User: How does a nanobody grip a surface that mixes oily side chains, exposed backbone and charged groups? The target is the molybdopterin synthase sulfur carrier subunit from Hoyosella rhizosphaerae.

Target: MRLVDDVTVTVRFFAAACRAAGAAEELVTVSEGTLLGELVDSLSVRSDELSRVLSRCQFLVDEEAVSNHDVVLRPGCTVDALPPFAGG

Starting nanobody: QVQLVESGGGLVQAGGSLRLSCAASGYFSGINFLGWFRQAPGKEREGVAAMMISVDLTLYADSVKGRFTISRDKGKNTVYLQMDSLKPEDTATYYCAAIKLSPAFWEALHWGQGTQVTVSS

Modelled complex:
């Protein structure tokens, strides 16, 4: 069994996602090779509200739009959660 | 300083289409999105659609998704809102806005004067 290194990523929550997460920004530790979708799933466990909001978000990884959640998270990358455009 | 001028509003029957234009001029310091808000009489101003300046990313309110399309001319400071399958509920004054991405809220820093859209049944 191979041990994998930990990777630290920054997650920034905007608008409704910020309110649901209770924070604008968090440092999150994940295993090397973790996909964006796996990170989103782990965050979604925190609460039903956060899960619902994140399911509707679009995401940026290092300020680039991503079309799917199969992106591998690189050490030190930033993930932005952008909910639908609405008042609030 | 940013100046925003809307045009293209008017009267249209339900099911019809309109295309709004927003001519933007000035300096875009601190702005992440150009987009559209609307306000119907007796209601609060609400977000409609926004387009990120730096990357090809567009955001929509759930109520207009699939019916409205935001776009812009490459190399020009003009943003468009194509509004299809219009409903009487879309009747409002539509405002172009320059928007800063804030942690808690979308923050419109600059507004146009607005253009009226009226959808008759």

Model: It has to match shape and polarity together. All structures and binding effects here are computed predictions, not measurements. Numbering is sequential along each chain, and each round edits the parent sequence, the best binder so far.

User: Does changing leucine 57 to aspartate and proline 103 to valine improve affinity?

Model: No, predicted affinity drops. In the parent sequence, Leu57 in CDR2 rests against target Leu60 and Leu82, while Pro103 in CDR3 touches target Ala24 and shares a backbone hydrogen bond with target Ala15. The variant has no reliable placement. A charge beside two leucines may be costly, but either edit could be responsible.

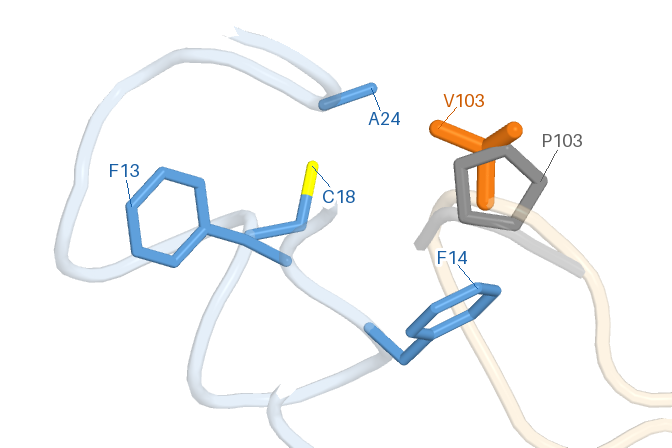
Proline 103 to valine near target Phe14, Cys18 and Ala24, with the old side chain gray, the new orange and the target blue. Throughout, dashed lines are the polar contacts of just the one model drawn; the description keeps to bonds found in a majority of the models.

User: What does tryptophan 106 to phenylalanine do to binding?

Model: It strengthens predicted binding and is carried forward. Both rings lie against target Ala15 and Phe85, and the smaller may fit more comfortably. The gain comes although binder Ala61 loses its backbone hydrogen bond with target Phe85.

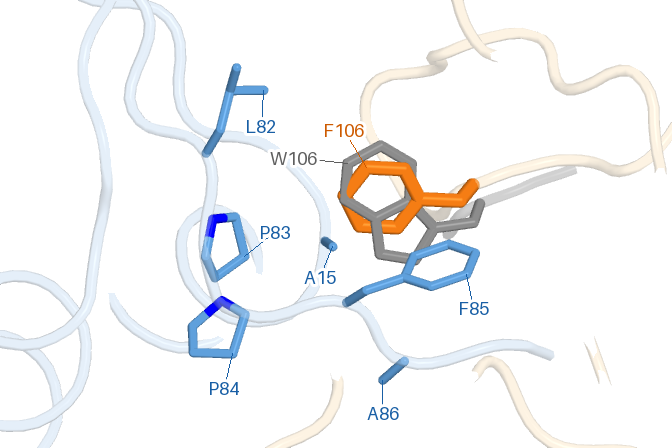
Tryptophan 106 to phenylalanine near target Ala15, Pro83 and Phe85.

User: What do alanine 50 to leucine and phenylalanine 106 to leucine do to affinity?

Model: They lower predicted affinity sharply. Binder Ala50 and Phe106 both press on target Phe85, and the variant's position is uncertain. It may crowd that ring from CDR2 while withdrawing aromatic support from CDR3.

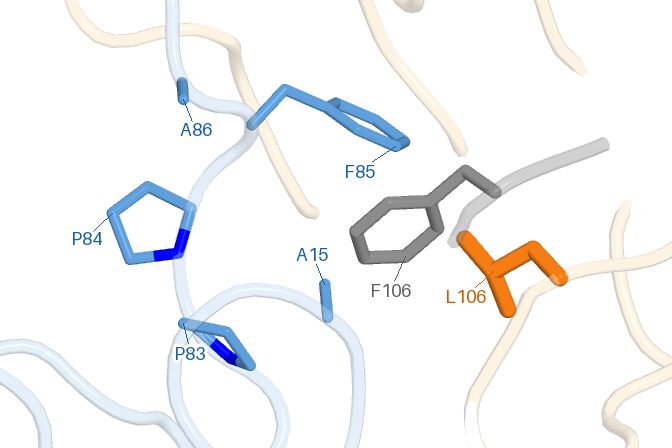
Phenylalanine 106 to leucine near target Ala15, Pro83 and Phe85.

User: Say we change only alanine 50 to glycine. Gain, loss or no real change?

Model: A large predicted loss. Glycine removes the methyl group that meets target Phe85, and no dependable binding arrangement emerges. A gap or a looser backbone could explain this.

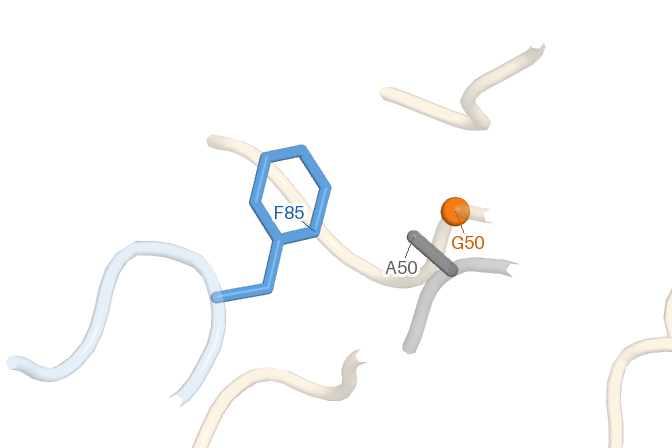
Alanine 50 to glycine beside target Phe85.

User: True or false: alanine 104 to leucine with phenylalanine 105 to glutamate favors binding.

Model: True, as modelled, and both join the parent sequence. Binder position 104 keeps its backbone hydrogen bond to target Arg19, and 105 still only grazes target Ala15. Glutamate may suit a scarcely engaged CDR3 position better than an oily ring, but the contacts neither explain the gain nor assign it to one edit.

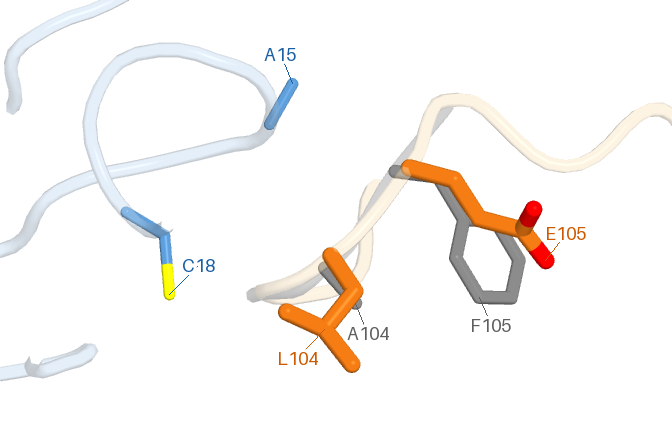
Alanine 104 to leucine and phenylalanine 105 to glutamate near target Ala15 and Cys18.

User: Do asparagine 32 to aspartate and serine 102 to threonine improve affinity?

Model: Yes, predicted affinity improves, and both are kept. Binder residue 32, in CDR1, has no lasting target contact in either form, while 102 brushes target Phe14 and Ala15 before and after. The pair adds a charge and a methyl group, with no contact that accounts for the benefit.

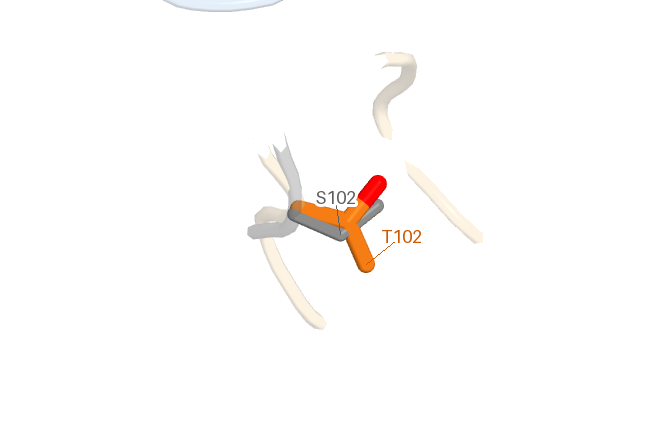
Serine 102 to threonine, with no target residue near enough to draw.

User: What does glutamate 105 to glutamine do to binding?

Model: Nothing notable; predicted binding holds steady, so Glu105 stays. Glutamate skims target Ala15 and Gly88, and its neutral counterpart skims only Ala15. The negative charge therefore seems dispensable.

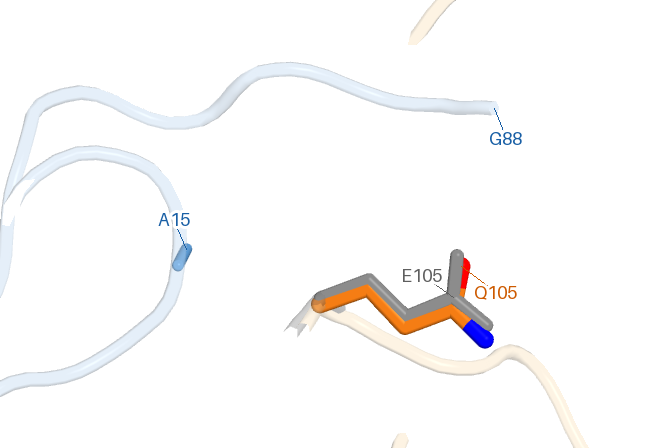
Glutamate 105 to glutamine near target Ala15 and Gly88.

User: What do leucine 59 to serine and leucine 101 to isoleucine do to affinity?

Model: Nothing meaningful in the prediction, so neither is adopted. Binder Leu59 lies against target Gln58, Leu82 and Phe85; serine keeps only Phe85 but hydrogen bonds to its backbone. Either side chain at 101 meets target Phe14.

Elsewhere, binder Tyr60 loses its backbone bond with target Phe85, while binder Thr102 gains one with target Ala15. Binder Leu57 and Pro103 also reach target Gln58 and Cys18, respectively. These exchanges may cancel out.

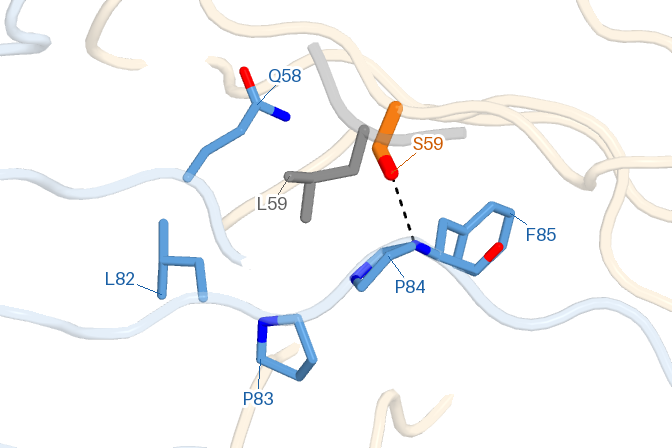
Leucine 59 to serine near target Gln58, Leu82 and Phe85.

User: Suppose we change proline 103 to isoleucine. Gain, loss or no real change?

Model: A predicted loss. The backbone bond with target Ala15 and the contact with target Ala24 survive, and binder Leu57 picks up target Gln58, so the contacts offer no explanation. Proline's ring restricts the backbone and may hold CDR3 in a useful shape.

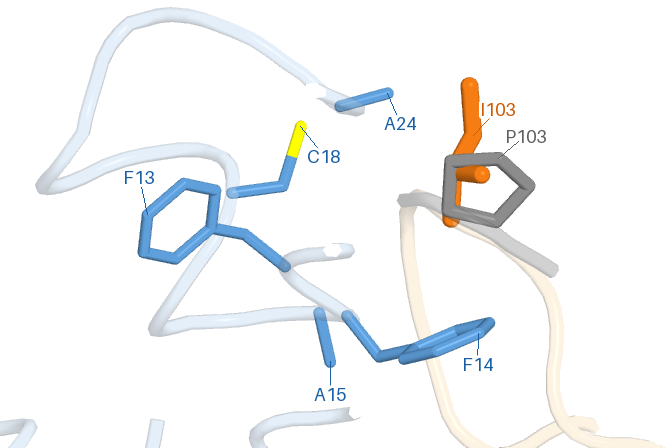
Proline 103 to isoleucine near target Phe14, Ala15 and Ala24.

User: Are glutamate 105 to serine and phenylalanine 106 to leucine likely to hurt the interaction?

Model: Yes, they are expected to hurt it. Binder Phe106 spans target Ala15, Pro83 and Phe85, whereas leucine holds only Phe85. Ser105 loses a faint contact with target Gly88, and binder Leu101 gains target Leu82. Losing the broad ring is the likelier cause, though the edits are not separated.

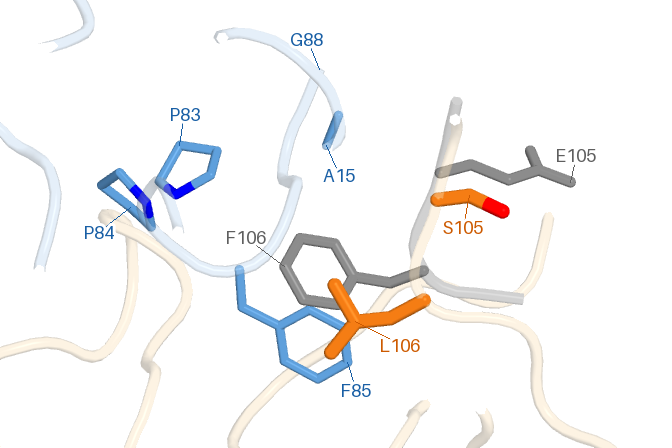
Glutamate 105 to serine and phenylalanine 106 to leucine near target Ala15, Pro83, Phe85 and Gly88.

User: True or false: proline 103 to glycine favors binding.

Model: False; it strongly disfavors predicted binding. Glycine keeps the backbone bond with target Ala15 but has no side chain to meet target Ala24, and binder Leu57's new contact with target Gln58 does not compensate. Since isoleucine costs less, proline probably supplies both rigidity and nonpolar surface.

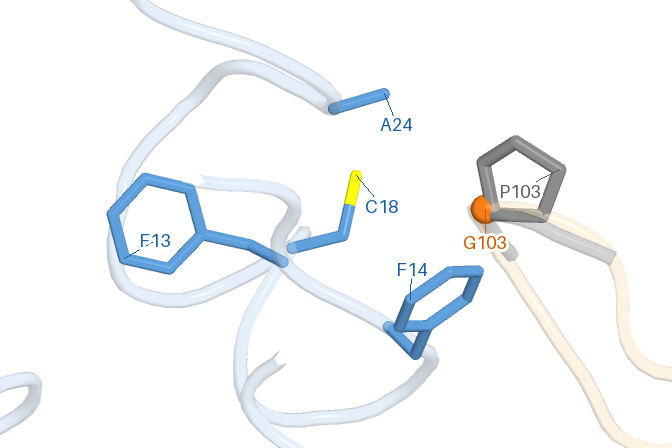
Proline 103 to glycine near target Phe14, Cys18 and Ala24.

User: Do isoleucine 99 to lysine and leucine 104 to glutamate improve affinity?

Model: No, predicted affinity falls steeply. Binder Ile99 sits against target Phe85, and Leu104's backbone bonds to target Arg19. The variant cannot be placed reliably, so nothing shows glutamate pairing with that arginine. Burying lysine's charge is a plausible penalty, but either edit may contribute.

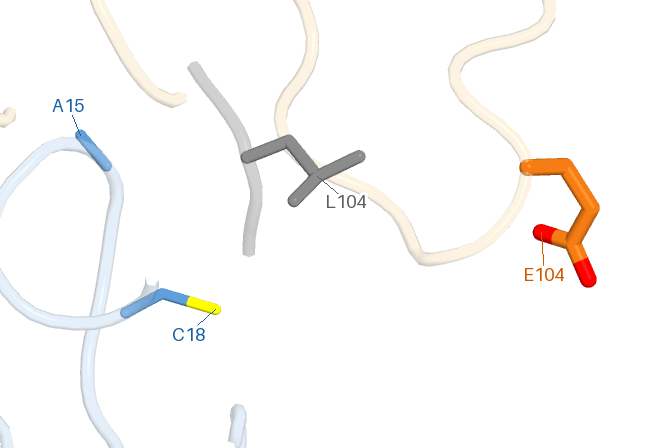
Leucine 104 to glutamate, overlaid on the earlier design's pose, near target Ala15 and Cys18.

User: What do leucine 101 to arginine and phenylalanine 106 to arginine do to binding?

Model: They greatly weaken modelled binding. Binder Leu101 covers target Phe14, and Phe106 covers target Ala15, Pro83 and Phe85. With arginines, no convincing complex appears, probably because this nonpolar patch poorly repays stripping water from charged groups.

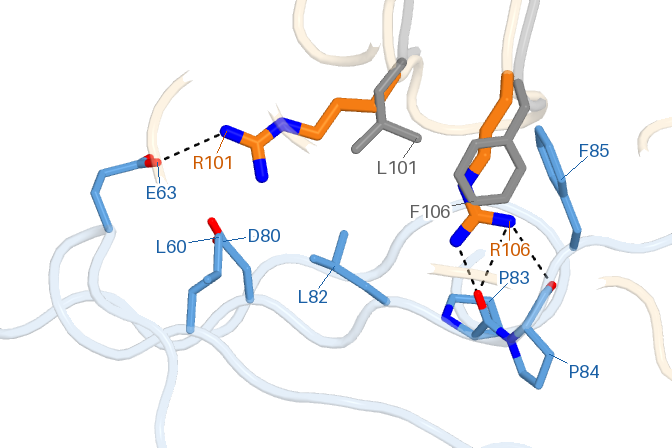
Leucine 101 to arginine and phenylalanine 106 to arginine near target Glu63, Asp80, Leu82 and Phe85.

User: What does alanine 50 to glutamine do to affinity?

Model: It lowers predicted affinity. Glutamine still meets target Phe85, and binder Leu101 gains target Leu82, so no lost contact explains it. A longer, polar side chain may sit awkwardly in a space suited to a methyl group.

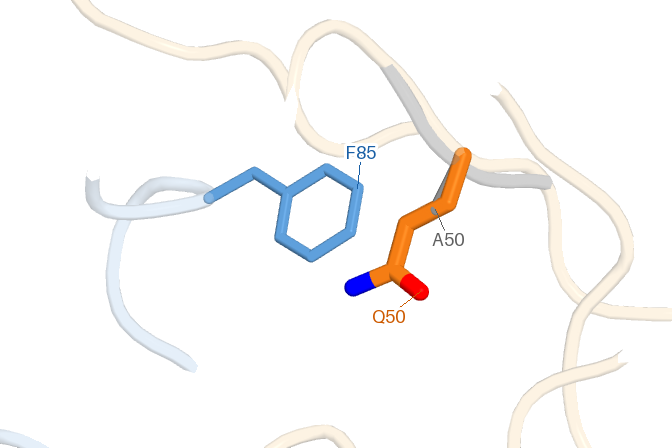
Alanine 50 to glutamine beside target Phe85.

User: Say we change threonine 58 to proline and alanine 108 to proline. Gain, loss or no real change?

Model: A predicted gain, and both enter the parent sequence. Binder residue 58 retains its backbone bond to target Gln58, while 108 makes no persistent contact either way. Neighboring binder Leu57 leaves target Leu60, Ala65 and Leu82 for Gln58. The prolines may stiffen CDR2 and CDR3, though neither can take the credit alone.

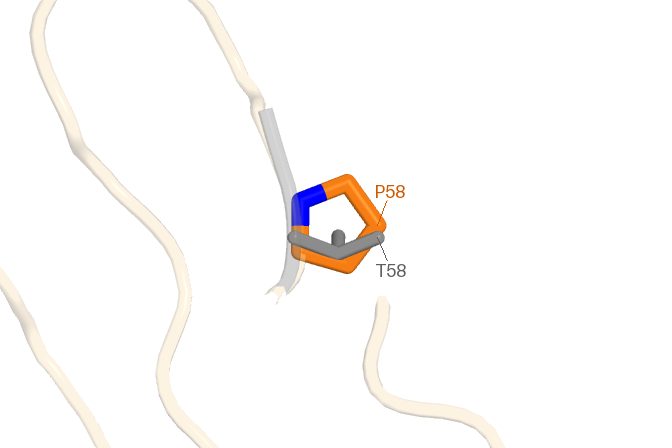
Threonine 58 to proline, with no target residue close enough to show.

User: Are alanine 50 to methionine and leucine 101 to methionine likely to hurt the interaction?

Model: Yes, the prediction is weaker binding. Binder Met50 still touches target Phe85, and Met101 reaches target Leu82 as well as Phe14, but binder Ile99 loses its hold on target Phe85. Extra bulk at 50 may disturb the fit around that ring, although Met101 could share the blame.

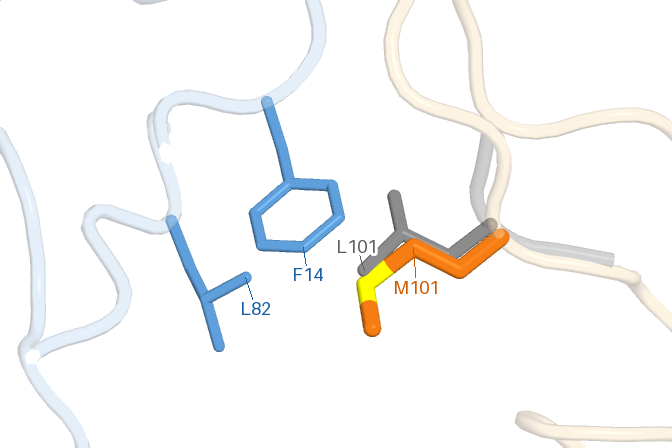
Leucine 101 to methionine near target Phe14 and Leu82.

User: Which design comes out best, and what does this target want?

Model: The best design is: QVQLVESGGGLVQAGGSLRLSCAASGYFSGIDFLGWFRQAPGKEREGVAAMMISVDLPLYADSVKGRFTISRDKGKNTVYLQMDSLKPEDTATYYCAAIKLTPLEFEPLHWGQGTQVTVSS

It carries Asp32, Pro58, Thr102, Leu104, Glu105, Phe106 and Pro108. Its predicted binding is far better than the starting nanobody's, and its interface is modelled with confidence.

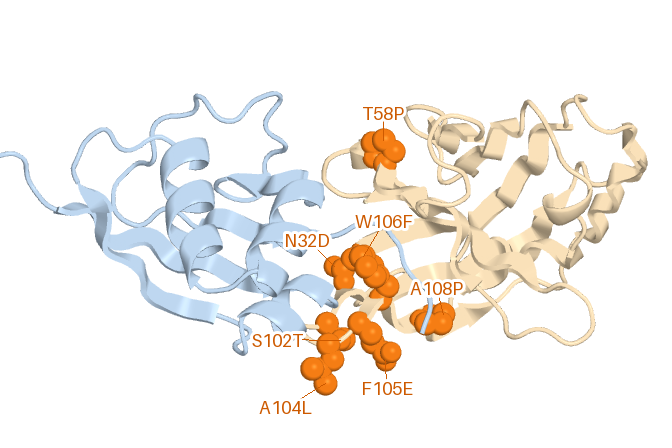
The final complex, with the target pale blue, the binder pale orange and side chains that differ from the start as orange spheres.

The predictions favor a close nonpolar fit around target Phe85, made by binder Phe37, Ala50, Ile99 and Phe106. Alanine fares best at 50, and phenylalanine beats tryptophan at 106. They also favor proline at 103 against target Ala24, and leucine or perhaps isoleucine at 101 against target Phe14.

Around this core, binder residues 58, 60, 103 and 104 make backbone hydrogen bonds with target Gln58, Phe85, Ala15 and Arg19, respectively. Binder Asp62, never edited, forms a salt bridge with target Arg56. Position 105 accepts glutamate or glutamine, and prolines at 58 and 108 are favored as a pair.

The predictions argue against shrinking or enlarging binder Ala50 and replacing Pro103. On the evidence of paired edits, they also discourage leucine at 106 and charges at binder positions 57, 99, 101 and 106.